Side-chain preferences of a minibinder against a Cytophagales LytTR-type protein

A tyrosine projects from one strand of the target, an HTH LytTR-type domain-containing protein from Cytophagales, offering a binder both a ring to lean against and a hydroxyl for hydrogen bonding. The starting design, a helical minibinder of 65 residues, meets this tyrosine and the nearby strands and loops with its second and third helices.

Target sequence: MKTIISMNTFTKSIIPEKLIYNYGKKAVEFNNIKYIESFAGNYSMIRLNGKGYICSSFTLKHYTSKLEGRCNFFLARKGLLLNLEFIQEIVDEKGVKSVRLSTGEVFKLSRRLGSRLIDYLNEN

Starting design: PSLEELIERLKTEPERSHVIFEEFLKEFAREAARVKRQGGNKKAERELRRLFDEAAEIYDELLNQ

From helix 2, binder Phe21, Glu22 and Leu25 gather around that tyrosine, target Tyr53. Helix 3 lays Phe52 across the target's strands and directs acidic side chains toward target Lys26. Each step edits the binder and is compared with the running best, initially the starting design. All structures and binding effects described here come from computation and have yet to be checked by experiment.

The first step, Glu22Phe, replaces a glutamate that hydrogen bonds to target Tyr53. Predicted binding is about the same, and the edit is not kept. The phenylalanine finds no steady partner, and binder Phe21 and Leu25 lose contact with the tyrosine, perhaps offset by new packing of binder Ala56 against target Cys55.

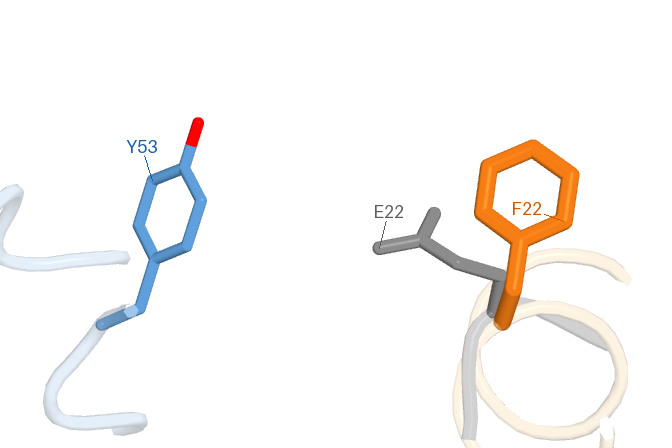
Glu22Phe beside target Tyr53, with the old side chain in gray, the new one in orange and target residues in blue. Dashes in these pictures mark polar contacts in a single prediction; the description keeps to bonds found in a majority of the models.

Leu25Ile alters a leucine that rests against target Phe39 and Tyr53. The variant is predicted to bind worse. Isoleucine retains target Phe39 but exchanges Tyr53 for Met45, suggesting that branching next to the backbone fits this space less well.

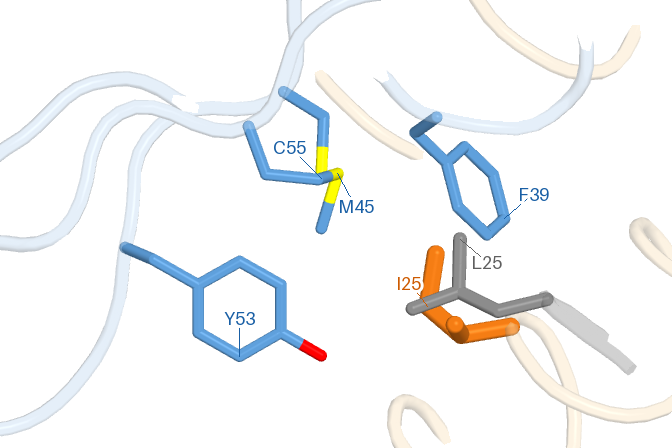
Leu25Ile among target Phe39, Met45, Tyr53 and Cys55.

On helix 3, Arg49Tyr replaces an arginine that lies against target Ser57 and hydrogen bonds to its backbone. The predicted effect is strongly negative. The variant cannot be placed reliably on the target, so a poor fit of the rigid ring beside this loop is only a conjecture.

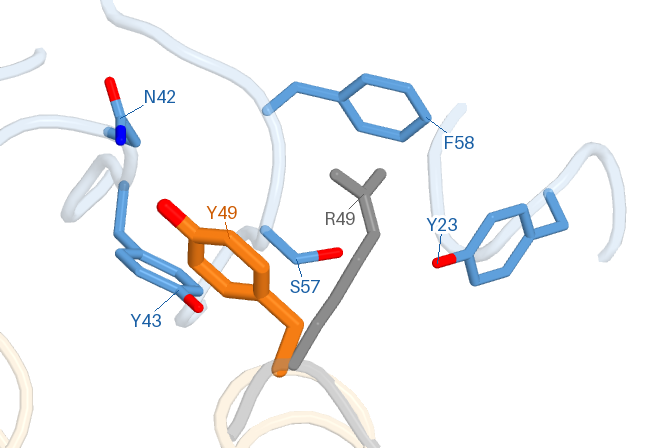
Arg49Tyr, overlaid on the earlier design's pose, with target Tyr23, Asn42, Tyr43, Ser57 and Phe58.

The next step combines Glu22Arg, at the hydrogen bond to target Tyr53, with Phe28Ile, at a helix 2 ring touching target Phe39, Ala40 and Tyr43. Together they are predicted to make binding worse. Arg22 has no lasting contact, and Ile28 reaches only target Phe39. Either loss could contribute, and this step does not separate them.

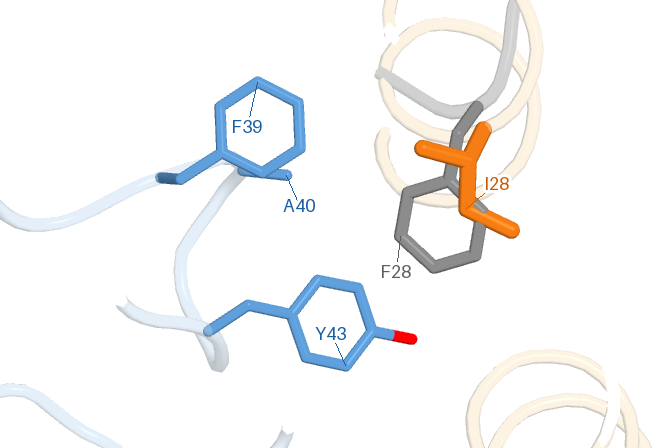
Phe28Ile with target Phe39, Ala40 and Tyr43.

Arg49Glu reverses the charge of the side chain bonded to the backbone of target Ser57. This design is predicted to bind far worse. Glutamate still touches the serine without the hydrogen bond, and binder Ala56 gains contact with target Cys55. A negative charge may be unwelcome here, one helical turn from the binder's own Asp53.

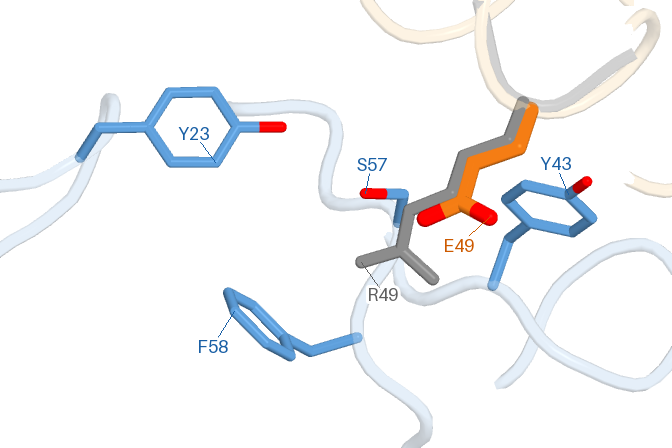
Arg49Glu near target Tyr23, Tyr43, Ser57 and Phe58.

Near the end of helix 3, Leu63Gln changes a leucine with no regular target partner. The predicted effect is positive, and the variant becomes the running best. Glutamine also lacks a steady contact, but binder Leu25 now packs against target Cys55, and binder Asp60 against target Lys26. The benefit may be indirect, with a polar residue letting the helices settle differently.

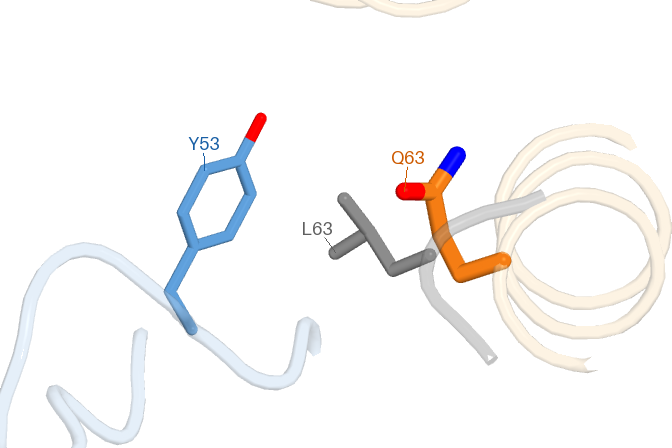
Leu63Gln and target Tyr53.

Asp53Glu and Asp60Pro come together, the first at an aspartate hydrogen bonded to target Tyr23 and Ser57, the second at one forming a salt bridge with target Lys26. The pair is predicted to bind worse. Glu53 preserves both hydrogen bonds and adds packing against the serine, whereas Pro60 loses hold of the target. Proline, which lacks a charge and disrupts helices, is the likelier cause, though neither edit is tested alone.

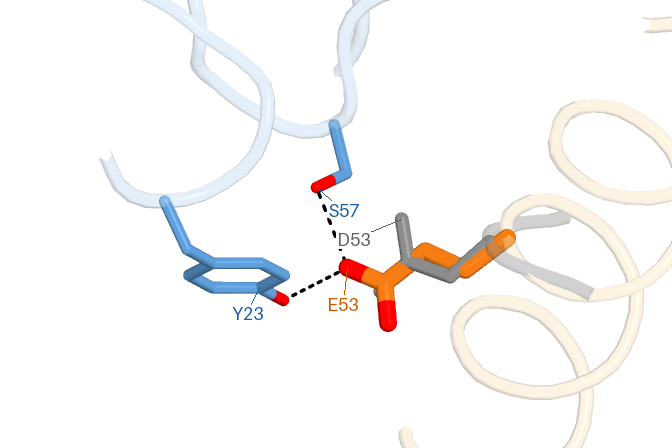
Asp53Glu with target Tyr23 and Ser57.

Glu22Met puts a flexible nonpolar chain in place of the glutamate bonded to target Tyr53. Its predicted effect is negative. Methionine makes no stable contact, and the packing gained with Gln63 disappears, although binder Ala56 meets target Cys55. Since phenylalanine gives up the same hydrogen bond without a clear cost, that loss alone does not explain the result.

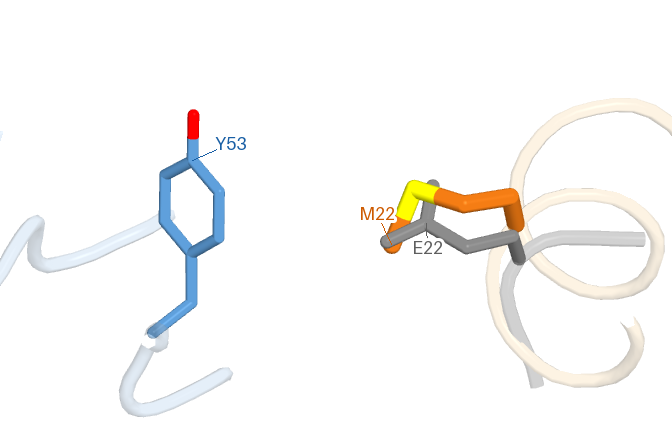
Glu22Met beside target Tyr53.

Phe21Asp exchanges a ring lying against target Tyr53 and Cys55 for a short acid. Binding is predicted to be much worse. No dependable bound arrangement emerges, plausibly because a carboxylate is costly to strip of water against a largely nonpolar patch.

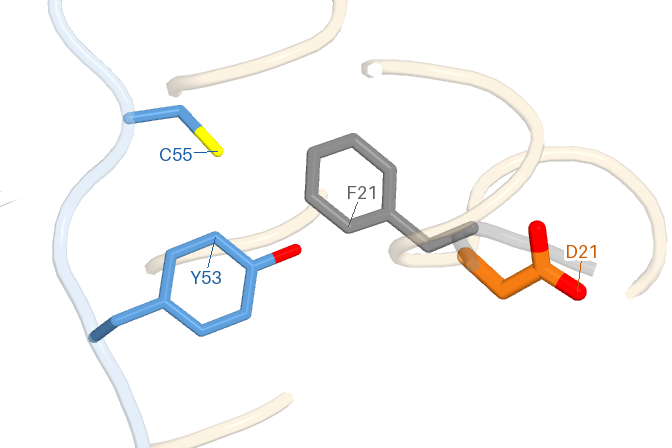
Phe21Asp with target Tyr53 and Cys55.

Phe52Tyr adds a hydroxyl to the ring surrounded by target Phe39, Tyr43, Cys55, Ser56 and Ser57. The predicted effect is large and negative. Tyrosine keeps these neighbors and even hydrogen bonds to the backbone of target Ser44, while binder Leu25 loses target Cys55. The contacts hardly account for so large a change, but burying the hydroxyl in a tight space may cost more than its bond returns.

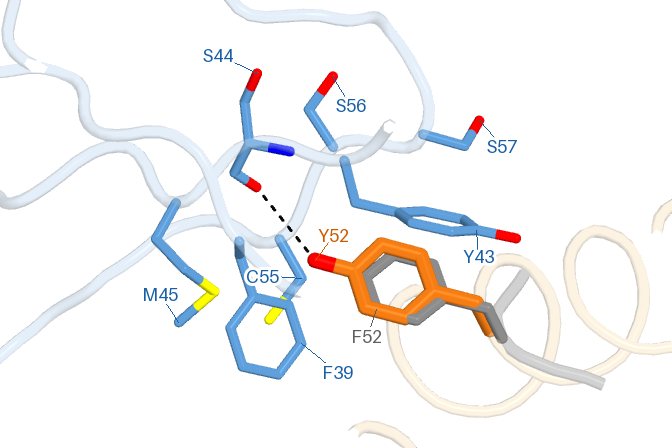
Phe52Tyr amid target Phe39, Tyr43, Ser44, Met45, Cys55, Ser56 and Ser57.

Ala32Val on helix 2 and Tyr59His on helix 3 change residues that, in the running best, only graze target Ala40 and Tyr53, respectively. The variant is predicted to bind better, and both edits are carried forward. Each new side chain packs against its partner, and binder Gln63 hydrogen bonds to the backbone of target Tyr53. These gains appear to outweigh lost packing at target Cys55 and Lys26 and a lost bond from the binder's Arg49 backbone to target Tyr43, although neither edit can be credited individually.

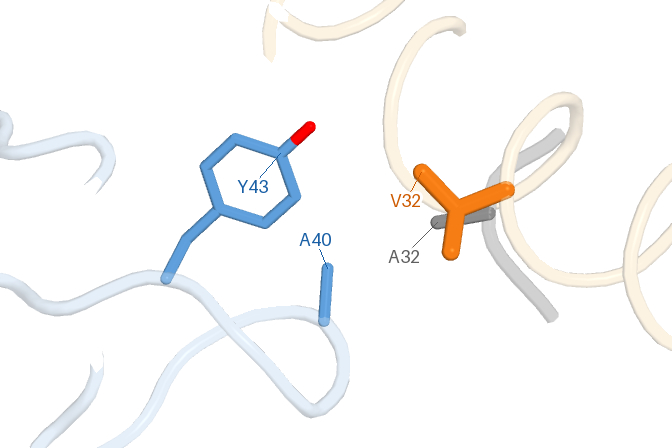
Ala32Val near target Ala40 and Tyr43.

Glu61Asp shortens a helix 3 acid that now forms a salt bridge with target Lys26. The predicted effect is neutral, so Glu61 stays. Aspartate makes the same bridge, suggesting that either length can reach the flexible lysine.

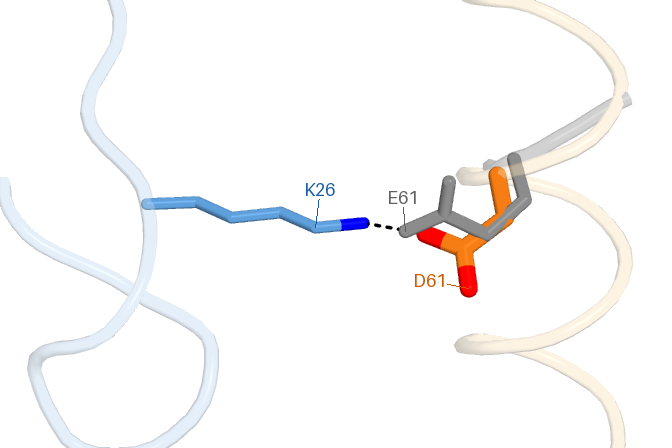
Glu61Asp and target Lys26.

Glu22Met is next paired with Phe28Trp, altering both the hydrogen bond partner of target Tyr53 and the ring against target Phe39, Ala40 and Tyr43. The combination is predicted to bind far worse. Its position on the target is too uncertain to assign contacts. Tryptophan may be too bulky, but methionine is already unfavorable alone in an earlier design and may share the responsibility.

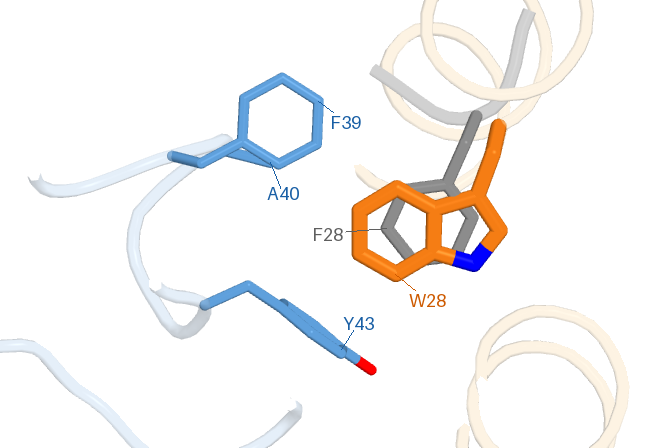
Phe28Trp with target Phe39, Ala40 and Tyr43.

Phe21Met replaces the ring on target Tyr53 and Cys55 with an unbranched nonpolar chain. Predicted binding improves, making this the running best. Met21 keeps the tyrosine contact, while binder Leu25 gains target Met45 and Cys55. A more pliable side chain probably covers the patch while leaving its neighbor room to pack.

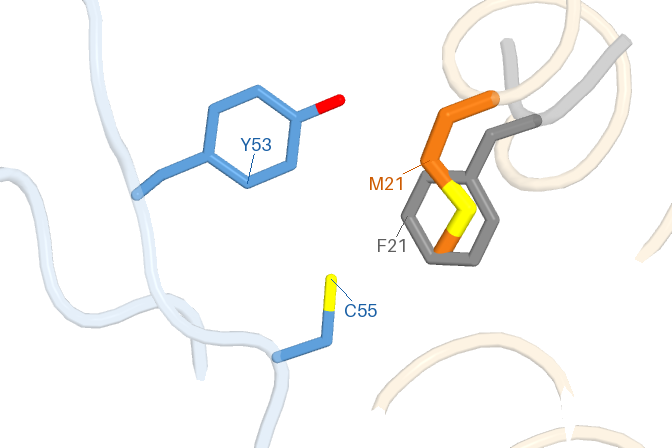
Phe21Met beside target Tyr53 and Cys55.

Glu45His and His59Phe alter two helix 3 residues, one brushing target Tyr43 and the other resting on target Tyr53. There is little change in predicted binding, and neither is retained. His45 remains peripheral and Phe59 keeps the packing, so either ring seems acceptable at position 59. New contacts from binder His18, Met21 and Arg49 to the target's Lys51 backbone, Cys55 and Tyr43, respectively, bring no evident net benefit.

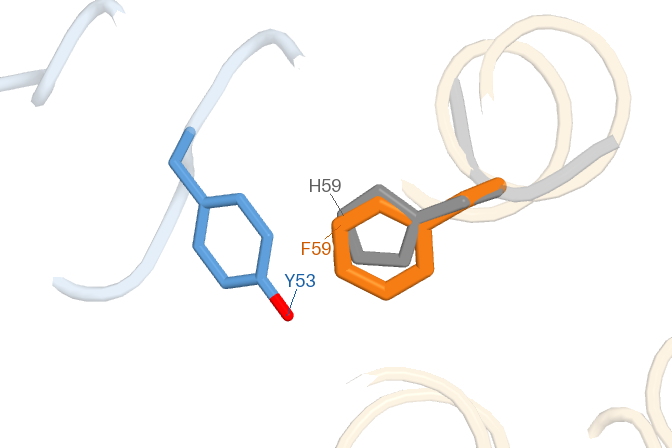
His59Phe with target Tyr53.

Arg49Thr puts a small polar residue in place of the arginine bonded to the backbone of target Ser57. The variant is predicted to bind about as well, and arginine stays. Threonine instead packs against and hydrogen bonds to target Tyr43. This alternative may compensate for leaving the serine, and it indicates that a positive charge is not required.

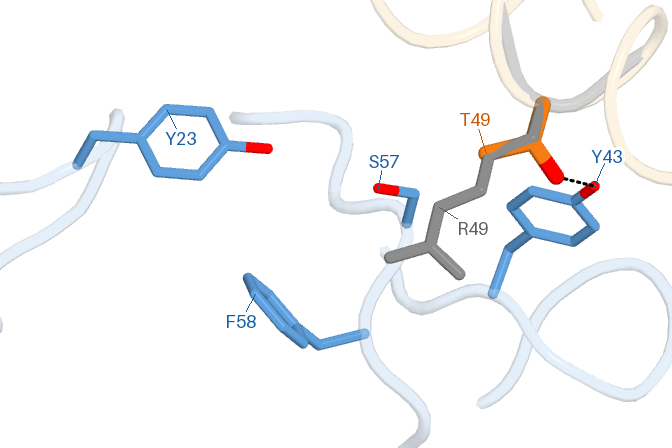
Arg49Thr near target Tyr23, Tyr43, Ser57 and Phe58.

Leu48Ala trims a helix 3 leucine in marginal contact with target Tyr43. Predicted binding is essentially unchanged, and the running best stands. Alanine likewise only skims the tyrosine, consistent with a position at the rim of the interface.

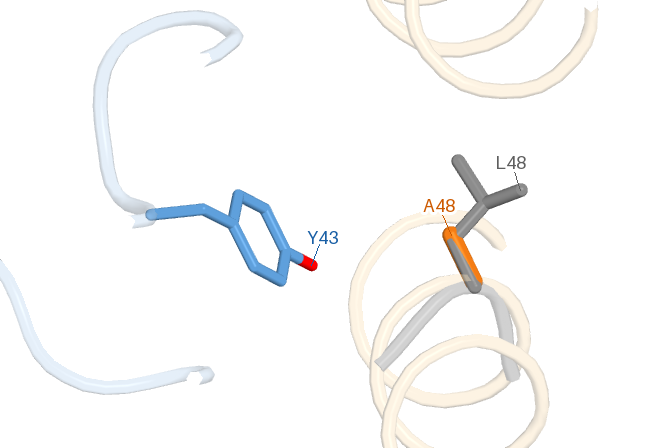
Leu48Ala and target Tyr43.

Phe28Val shrinks the side chain spanning target Phe39, Ala40 and Tyr43. No clear effect on binding is predicted, and phenylalanine is retained. Valine touches only target Phe39, and packing is lost between binder Leu25 and target Cys55 and between binder Asp60 and target Tyr21. Added contacts from binder Arg49 to target Tyr43 and Ser57 may make up the difference.

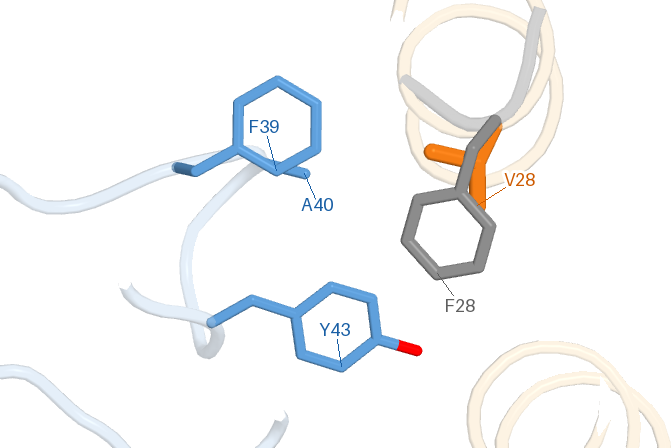
Phe28Val with target Phe39, Ala40 and Tyr43.

The best design overall carries Phe21Met, Ala32Val, Tyr59His and Leu63Gln. Its interface is modelled with confidence, and it is predicted to bind far better than the starting design.

Final design: PSLEELIERLKTEPERSHVIMEEFLKEFAREVARVKRQGGNKKAERELRRLFDEAAEIHDELQNQ

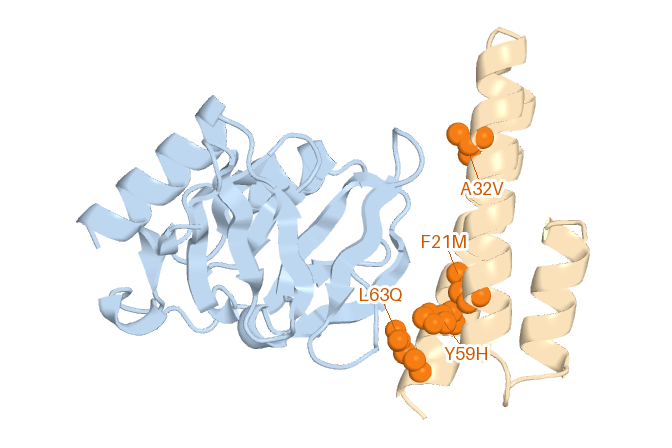
The final complex, with the target in pale blue, the binder in pale orange and side chains that differ from the start as orange spheres.

The predictions favor a closely fitted nonpolar center, with binder Phe52 among target Phe39, Tyr43 and Cys55, Leu25 beside it, and a flexible Met21 on target Tyr53. Around this center they favor the combination of binder Val32 on target Ala40 and His59 on target Tyr53, together with a polar Gln63. Binder position 28 accepts phenylalanine or valine, and position 49 arginine or threonine. Acids complete the modelled interface, with binder Glu22 bonded to target Tyr53, binder Asp53 to target Tyr23 and Ser57, and binder positions 60 and 61 paired with target Lys26.

On the binder, the predictions argue most strongly against an acid at 21 or 49 and tyrosine at 49 or 52, and also against isoleucine at 25 and methionine at 22. Tryptophan at 28 and proline at 60 are suspect, though seen only in paired edits. Throughout, predicted binding seems to depend more on how a side chain's shape and polarity suit its surroundings than on simply adding contacts.